# Mutating a nanobody against a putative repressor of flagellae

The starting design is a 120-residue nanobody (VHH) that sits against a mostly helical surface of its target, a putative repressor of flagellae from Gammaproteobacteria.

Starting design: QVQLQESGGGLVQAGGSLRLSCAASGSTFSDSDLGWYRQAPGKQRELLASIFSSGSTYYADSVKDRFTISRDNAKNTVYLQINSLKPEDTAVYYCNSEYVDRNYELYDYWGQGTQVTVSS

Target: MTIGENIKLKRKSLGMTRSELIDRSGVSTAQLSRMERGEQNNPNLETLVAISTALNTSIDEIVFGEQSTSSIYLSKTIDTLPIDKKTFIKEVIKMAVMISSSENLENGLKEKKKQG

Structure prediction before any mutation:
């Protein structure tokens, strides 16, 4: 999805009219329309801040879209942790992938030991 | 001037399915962004799904595993397939079309709505 499509989507989900968005953001009708039509795909940061603030959302959601932000949201959550906890989480993910590859055999052995 | 006409609503038992259709008049359909909304009595109208002129789609979290939006530009028609219906899905369903022309004018059109009623 383009930045313009993400803007339209967020505006519509809030029930906000285009005129309301223009008024709250201070972005001109022409500038917003160019983004909405896909004719401007590289707005400056000031424009992105103005629009994201008016929509009460993040620049990330406007740029990447809500449906593609799930991995970004997880990364941000991890980034709020102290460095030692971040490192721990990364190692746990690596181990989970390795264990998952051999999990069927290992779980079968553990289950036999418990019953035996 | 665009007119939108929804159809396909009705009474259905929980777990059932319906396909809603919205036929549009006019020549701007292929360049328009289309959406489906619903409004239950006493509640605000909520966006369920959108399909942009680019073909990109959006679904609200509450429906994304059960609803599918599609468009047929040759027939000037947008569809909403609604599966695994629950009593909570009971509402009037509205079709929306939005178009911004080359003079940056916004044209925003709504259908009259079609009732969907889900019995338990």
């Amino acid at each position: 999805m383009t930045i313009g499509e993400n803007i339209k989507l967020k505006r519509k989900s809030l029930g906000m009219t285009r005129s309301e968005l223009i008024d709250r953001s201070g972005v001109s009708t022409a500038q917003l329309s160019r983004m909405e039509r896909g004719e401007q795909n590289n707005p400056n940061l000031e424009t992105l801040v103005a629009i994201s603030t008016a929509l009460n959302t993040s620049i990330d959601e406007i740029v990447f879209g809500e449906q593609s932000t799930s991995s970004i949201y997880l990364s941000k959550t991890i980034d709020t942790l102290p460095i030692d906890k971040k490192t721990f989480i990364k190692e746990v993910i690596k181990m989970a992938v390795m264990i998952s590859s051999s999990e069927n055999l290992e779980n079968g052995l553990k289950e036999k030991k418990k019953q035996g | 001037q665009v007119q939108l006409q929804e159809s396909g609503g009705g009474l259905v038992q929980a777990g059932g399915s319906l396909r809603l259709s919205c036929a549009a008049s006019g020549s701007t359909f292929s360049d328009s962004d289309l959406g489906w909304y619903r409004q239950a009595p006493g509640k605000q109208r909520e966006l369920l799904a959108s399909i942009f002129s680019s073909g990109s789609t959006y679904y609200a979290d509450s429906v994304k595993d059960r609803f599918t939006i599609s468009r047929d530009n040759a027939k000037n028609t947008v569809y909403l397939q609604i599966n695994s219906l629950k009593p909570e899905d009971t509402a009037v369903y509205y079709c929306n079309s939005e178009y911004v022309d080359r003079n940056y004018e916004l044209y925003d059109y709504w259908g009259q709505g079609t009732q969907v009623t889900v019995s338990s």

All structures and outcomes here are computed by a structure prediction model, not measured, and real binding may differ. Residues are numbered sequentially along each chain, not by an antibody scheme.

In the binder's CDR2 loop, Phe52 lies against target Met1, Glu5 and Lys8, and Tyr58 against target Leu9 and Gln67. Asp33 in CDR1 forms a salt bridge with target Lys8. In CDR3, Glu98 pairs with target Arg11 and Lys12, while Tyr104 rests on the target helix bearing Ala30 and Arg37. Each design is made from, and compared with, the best so far, called the parent.

## 1. Y104W

Q: What happens when tryptophan replaces binder Tyr104?

A: Predicted affinity is far lower. Tyr104 nestles against target Ala30, Ser33, Arg34 and Arg37, with a backbone hydrogen bond to Arg18. The mutant has no reliable pose, so it is only an inference that the larger ring fits poorly. The parent stays.

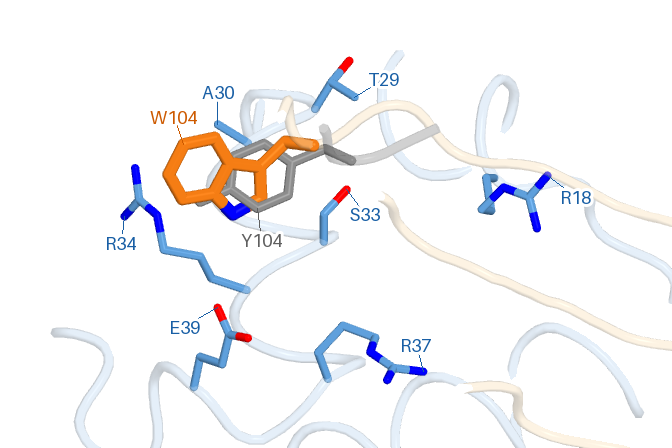
Y104W beside target Ala30, Ser33, Arg34 and Arg37, with the old side chain gray, the new one orange and target residues blue. Dashes in these pictures mark polar contacts in a single prediction; the description keeps to bonds found in a majority of the models.

## 2. L106Q and D108N

Q: How do two amides, L106Q and D108N, fare in CDR3?

A: The pair is predicted to diminish binding and is dropped. Gln106 keeps leucine's contact with target Arg18 and adds a hydrogen bond, while position 108 has no stable partner before or after. However, binder Asp101 and Tyr104 lose their backbone hydrogen bonds to target Arg37 and Arg18, which may outweigh the gain.

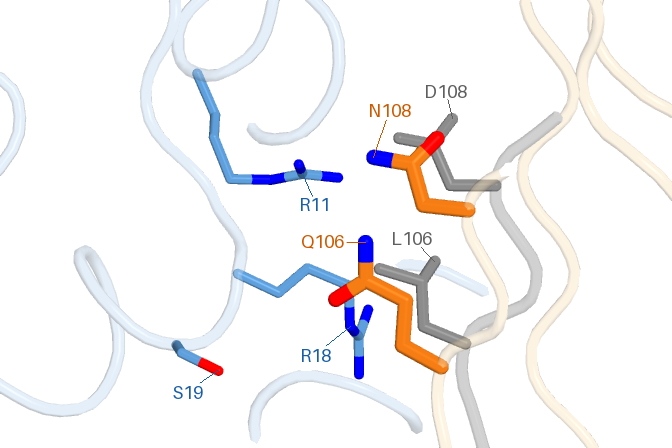
L106Q and D108N with target Arg11, Arg18 and Ser19.

## 3. D33E and R102K

Q: What comes of D33E and R102K, which both preserve charge?

A: They are predicted to destabilize the complex greatly, and neither is kept. In the parent, Asp33 pairs with target Lys8, while Arg102 only grazes target Arg37. The mutant cannot be placed with confidence. A longer acid might upset the salt bridge, but this design cannot separate the mutations.

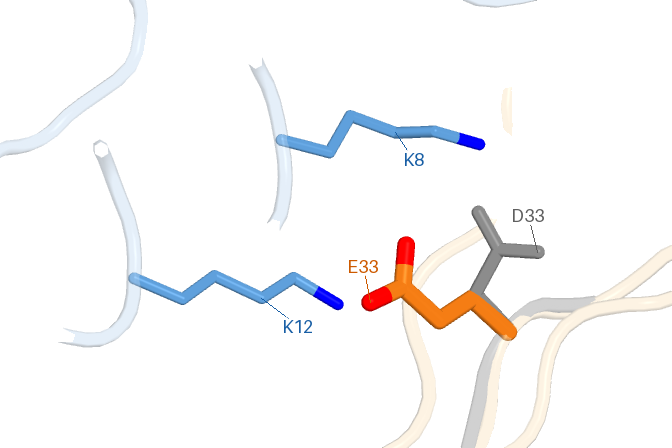
D33E with target Lys8 and Lys12.

## 4. F52V and Y104S

Q: What if two aromatic residues shrink, through F52V and Y104S?

A: The design is far inferior by the score and is discarded. The rings cover separate target patches, Phe52 around Glu5 and Tyr104 around Ser33. Without them, no dependable pose emerges. Lost packing is a plausible cause, though each mutation's share is unknown.

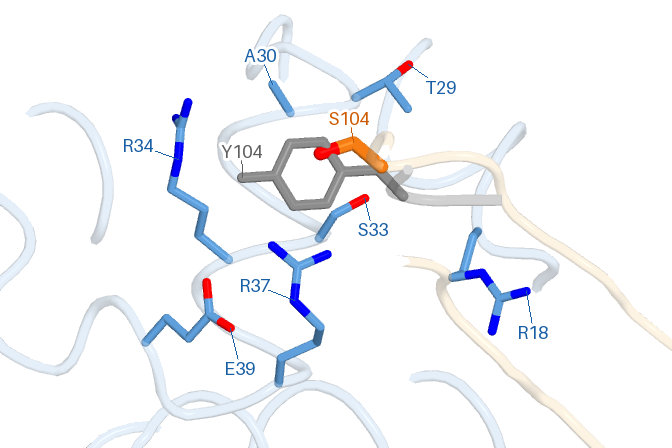
Y104S with target Ala30, Ser33, Arg34 and Arg37.

## 5. N96F

Q: What does N96F do at the base of CDR3?

A: It is predicted to be harmful, so Asn96 stays. Either side chain only brushes target Lys12, but the pose shifts. Binder Glu98, Tyr107 and Asp108 gain contacts with target Arg18. Meanwhile, binder Leu47 leaves target Ser13, and binder Asp101 and Tyr104 lose their backbone hydrogen bonds, apparently a poor trade.

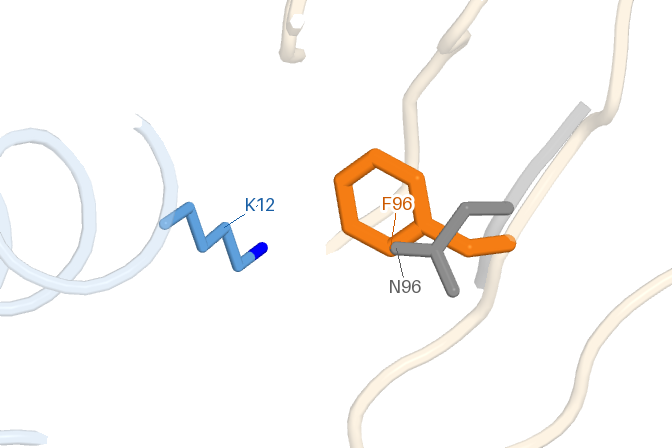
N96F with target Lys12.

## 6. S54D

Q: How does CDR2 respond to the negative charge of S54D?

A: Predicted affinity is much lower, and the parent stands. Ser54 hydrogen-bonds to target Glu5, whereas Asp54 forms a salt bridge with target Lys12 in a different pose. Repulsion between the new acid and Glu5 probably disfavors the original arrangement.

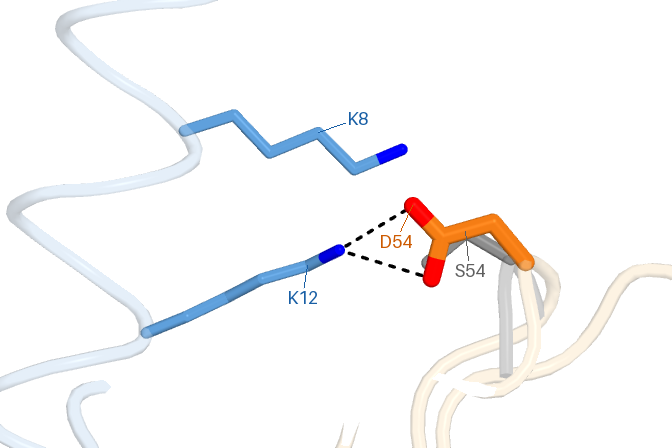
S54D with target Lys8 and Lys12.

## 7. Y58W

Q: What follows when Y58W enlarges a ring in CDR2?

A: The mutation is predicted to stabilize the complex, and this design becomes the parent. Tyr58 leans on target Leu9 and Gln67. Trp58 keeps the Leu9 contact and trades the other for a hydrogen bond to target Glu66. An indole offers both a broad nonpolar face and an NH donor, which may suit this mixed patch.

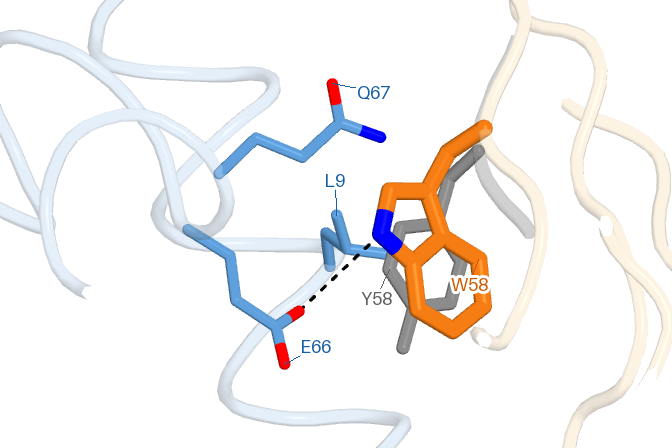
Y58W with target Leu9, Glu66 and Gln67.

## 8. S56N and L106N

Q: How do two asparagines, S56N and L106N, affect the design?

A: Together they are predicted to boost binding, and both enter the parent. Ser56 only skims target Met1 and Glu5 in design 7, whereas Asn56 rests on Met1 and hydrogen-bonds to Glu5. Asn106, like leucine, lies against target Arg18.

Elsewhere, target Lys12 gains a hydrogen bond with binder Asn96 and a salt bridge with binder Asp108, while Tyr104 loses its backbone bond to target Arg18. The new polar contacts may explain the gain, but neither mutation can be credited alone.

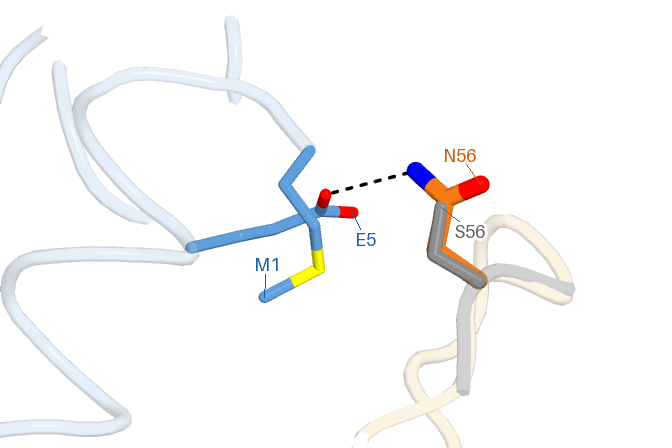
S56N with target Met1 and Glu5.

## 9. Y104G

Q: What happens when Y104G removes the side chain altogether?

A: Predicted affinity is lower, so tyrosine stays. Its packing along the target helix gives way to faint contacts with target Arg18, Thr29 and Ser33. Binder Leu47 and Val100 also lose packing against target Ser13 and Arg37, respectively, suggesting that the ring helps seat the wider interface.

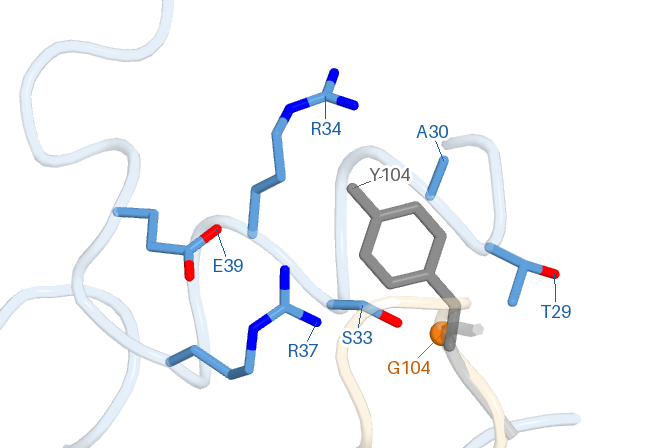
Y104G with target Thr29, Ala30, Ser33, Arg34 and Arg37.

## 10. F52D and N106Q

Q: What results from combining F52D with N106Q?

A: The combination is predicted to be very harmful and is set aside. In the parent, Phe52 covers target Met1, Glu5 and Lys8, and Asn106 meets target Arg18. The mutant's placement is uncertain. Swapping a ring for an acid near Glu5 could cost packing and add repulsion, though N106Q may contribute too.

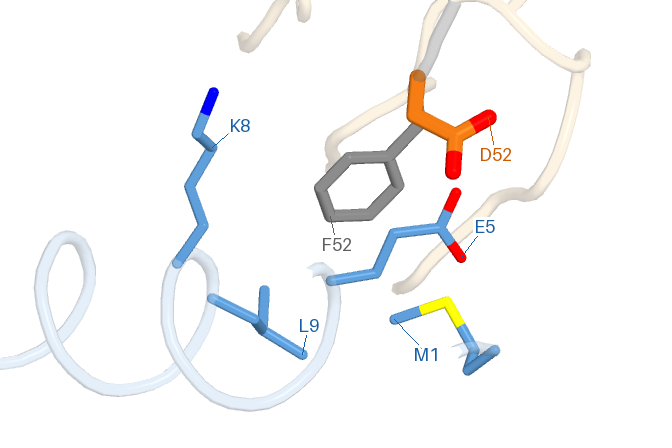
F52D with target Met1, Glu5, Lys8 and Leu9.

## 11. F52K

Q: And a positive charge at that position, with F52K alone?

A: This is predicted to diminish binding sharply, and Phe52 remains. Lysine could in principle pair with target Glu5, yet no convincing pose results. The ring's value probably lies in covering target Met1 and the nonpolar stems of Glu5 and Lys8.

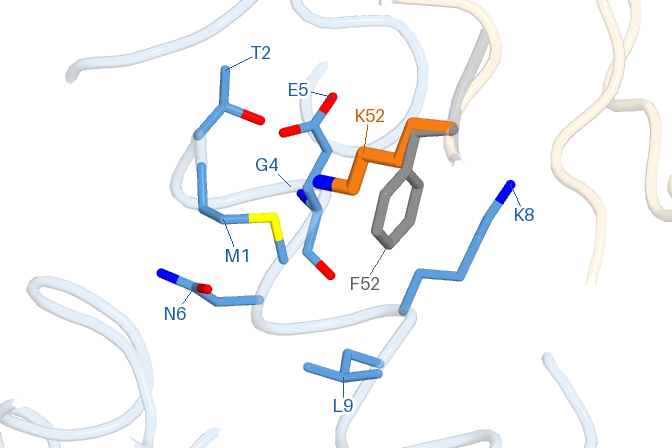
F52K with target Met1, Glu5, Lys8 and Leu9.

## 12. N56A and R102S

Q: What is the effect of shortening two side chains with N56A and R102S?

A: The pair is predicted to be harmless but no real help, leaving the parent unchanged. Ala56 loses the hydrogen bond to target Glu5 and scarcely reaches Met1. Ser102 only grazes target Arg37, but removes a positive charge from beside it. The loss and the relief may cancel.

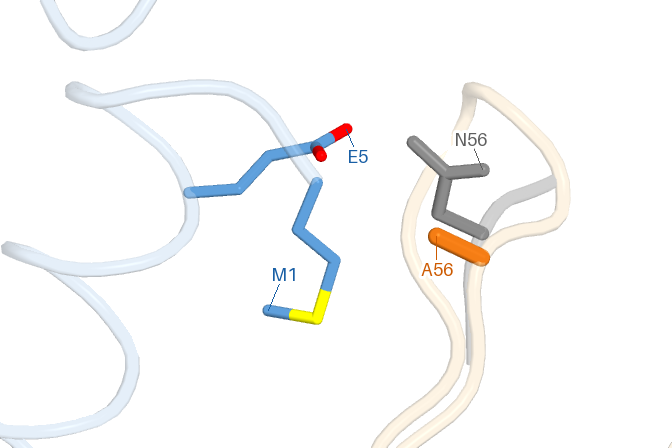
N56A with target Met1 and Glu5.

## 13. N106D

Q: What happens when N106D turns an amide into an acid?

A: The design is inferior by the score, so Asn106 is retained. Asp106 keeps the packing against target Arg18 and adds a salt bridge, but the pose shifts and binder Tyr104 loses contact with target Arg34. The charge pair may come at the expense of the surrounding fit.

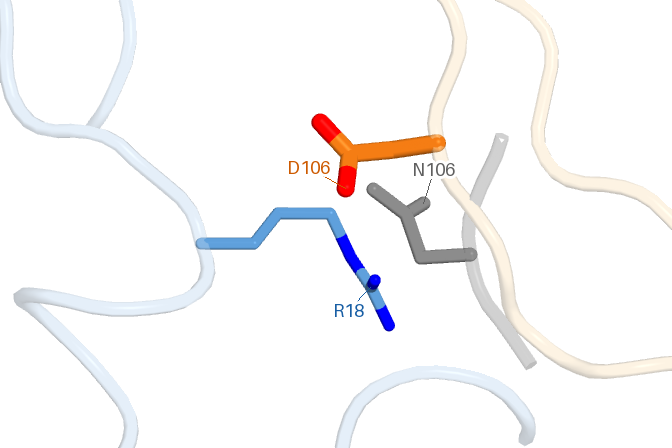
N106D with target Arg18.

## 14. N56G

Q: How does N56G play out in CDR2?

A: It is predicted to destabilize the complex and is not kept. Asn56 engages target Met1 and Glu5, while glycine makes no lasting contact. Since alanine is tolerated alongside R102S, either that second mutation compensates or glycine's flexibility carries an extra cost.

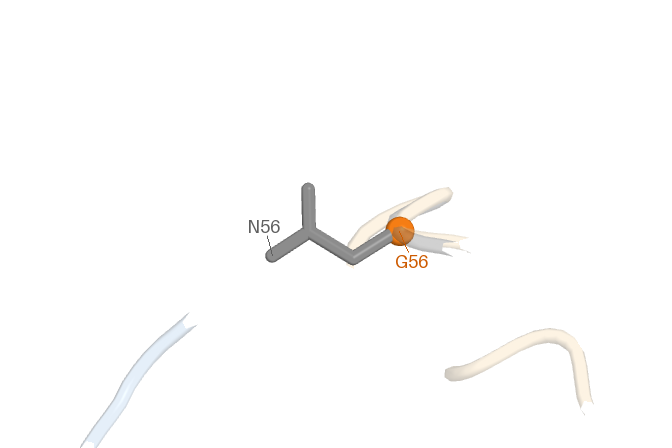
Close-up of N56G in the binder.

## 15. V100T and R102P

Q: What do V100T and R102P do to CDR3?

A: Predicted affinity is higher, and both are carried forward. Thr100 keeps valine's packing and backbone hydrogen bond with target Arg37, but not its contacts with Arg18 and Ser33. Pro102 rests against Arg37, where arginine had placed a like charge.

Binder Tyr104 regains its backbone bond to target Arg18, although binder Glu98 now lies near the similarly charged target Glu36. Less repulsion at Arg37 and a stiffer loop could explain the gain, which belongs to the pair.

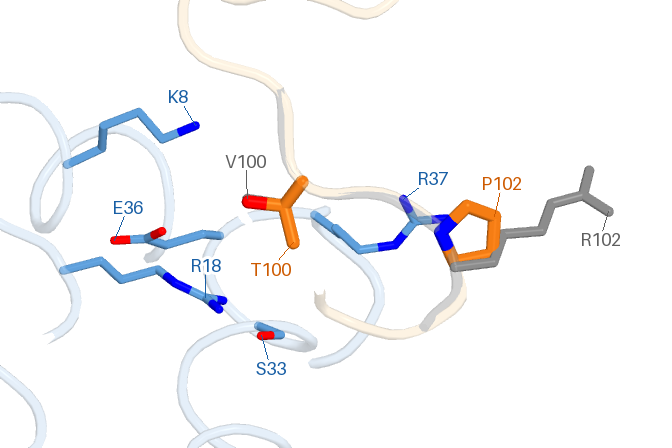
V100T and R102P with target Arg18, Ser33, Glu36 and Arg37.

## 16. T100Y and Y104R

Q: What if T100Y adds a ring while Y104R replaces one with a positive charge?

A: By the score, the design is far inferior, and the parent stays. The pose shifts. Tyr100 gives up threonine's hold on target Arg37 to lie against Lys8, Arg18 and Glu36 and hydrogen-bond to Arg11. Arg104 lacks tyrosine's helix contacts and hardly meets target Arg18. Binder Leu47 loses target Lys12 and Ser13, and binder Asn96 its bond to Lys12. The new ring apparently cannot offset these losses.

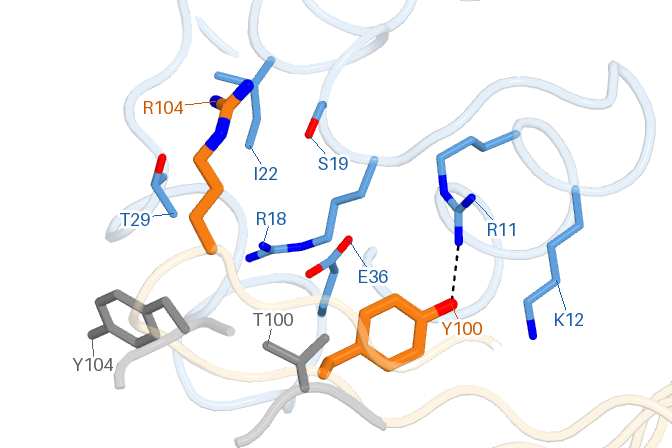
T100Y and Y104R with target Arg11, Lys12, Arg18 and Glu36.

## The final design

Design 15 is the best overall, carrying S56N, Y58W, V100T, R102P and L106N. It is far superior to the start by the score, and its interface is predicted with confidence.

Final sequence: QVQLQESGGGLVQAGGSLRLSCAASGSTFSDSDLGWYRQAPGKQRELLASIFSSGNTWYADSVKDRFTISRDNAKNTVYLQINSLKPEDTAVYYCNSEYTDPNYENYDYWGQGTQVTVSS

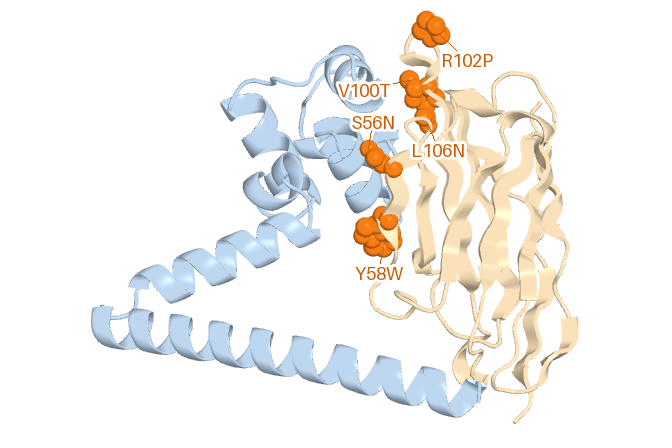
The whole final complex, with the target pale blue, the binder pale orange and side chains that differ from the start as orange spheres.

## What this target wants from a binder

The predictions favor three aromatic anchors: Phe52 over target Met1, Glu5 and Lys8, Trp58 at target Leu9 and Glu66, and Tyr104 along the target helix from Ala30 to Arg37. The choice of ring matters, since tryptophan is favored at 58 but not at 104.

Around these, the favored design meets target Lys8, Arg11 and Lys12 with the acids Asp33, Glu98 and Asp108, supported by Asn96 and Leu47. It offers neutral hydrogen-bond donors, Ser54 and Asn56, to target Glu5. It also sets uncharged residues against two target arginines: Thr100 and Pro102 at Arg37, and Asn106 at Arg18. The choices at 56, 100, 102 and 106 arrive in pairs, so their individual worth is less certain.

The predictions disfavor charge at binder position 52, aspartate at 54 or 106, phenylalanine at 96, glycine at 56 and every tested design that replaces Tyr104. Here, a new salt bridge does not pay when it comes with a displaced pose.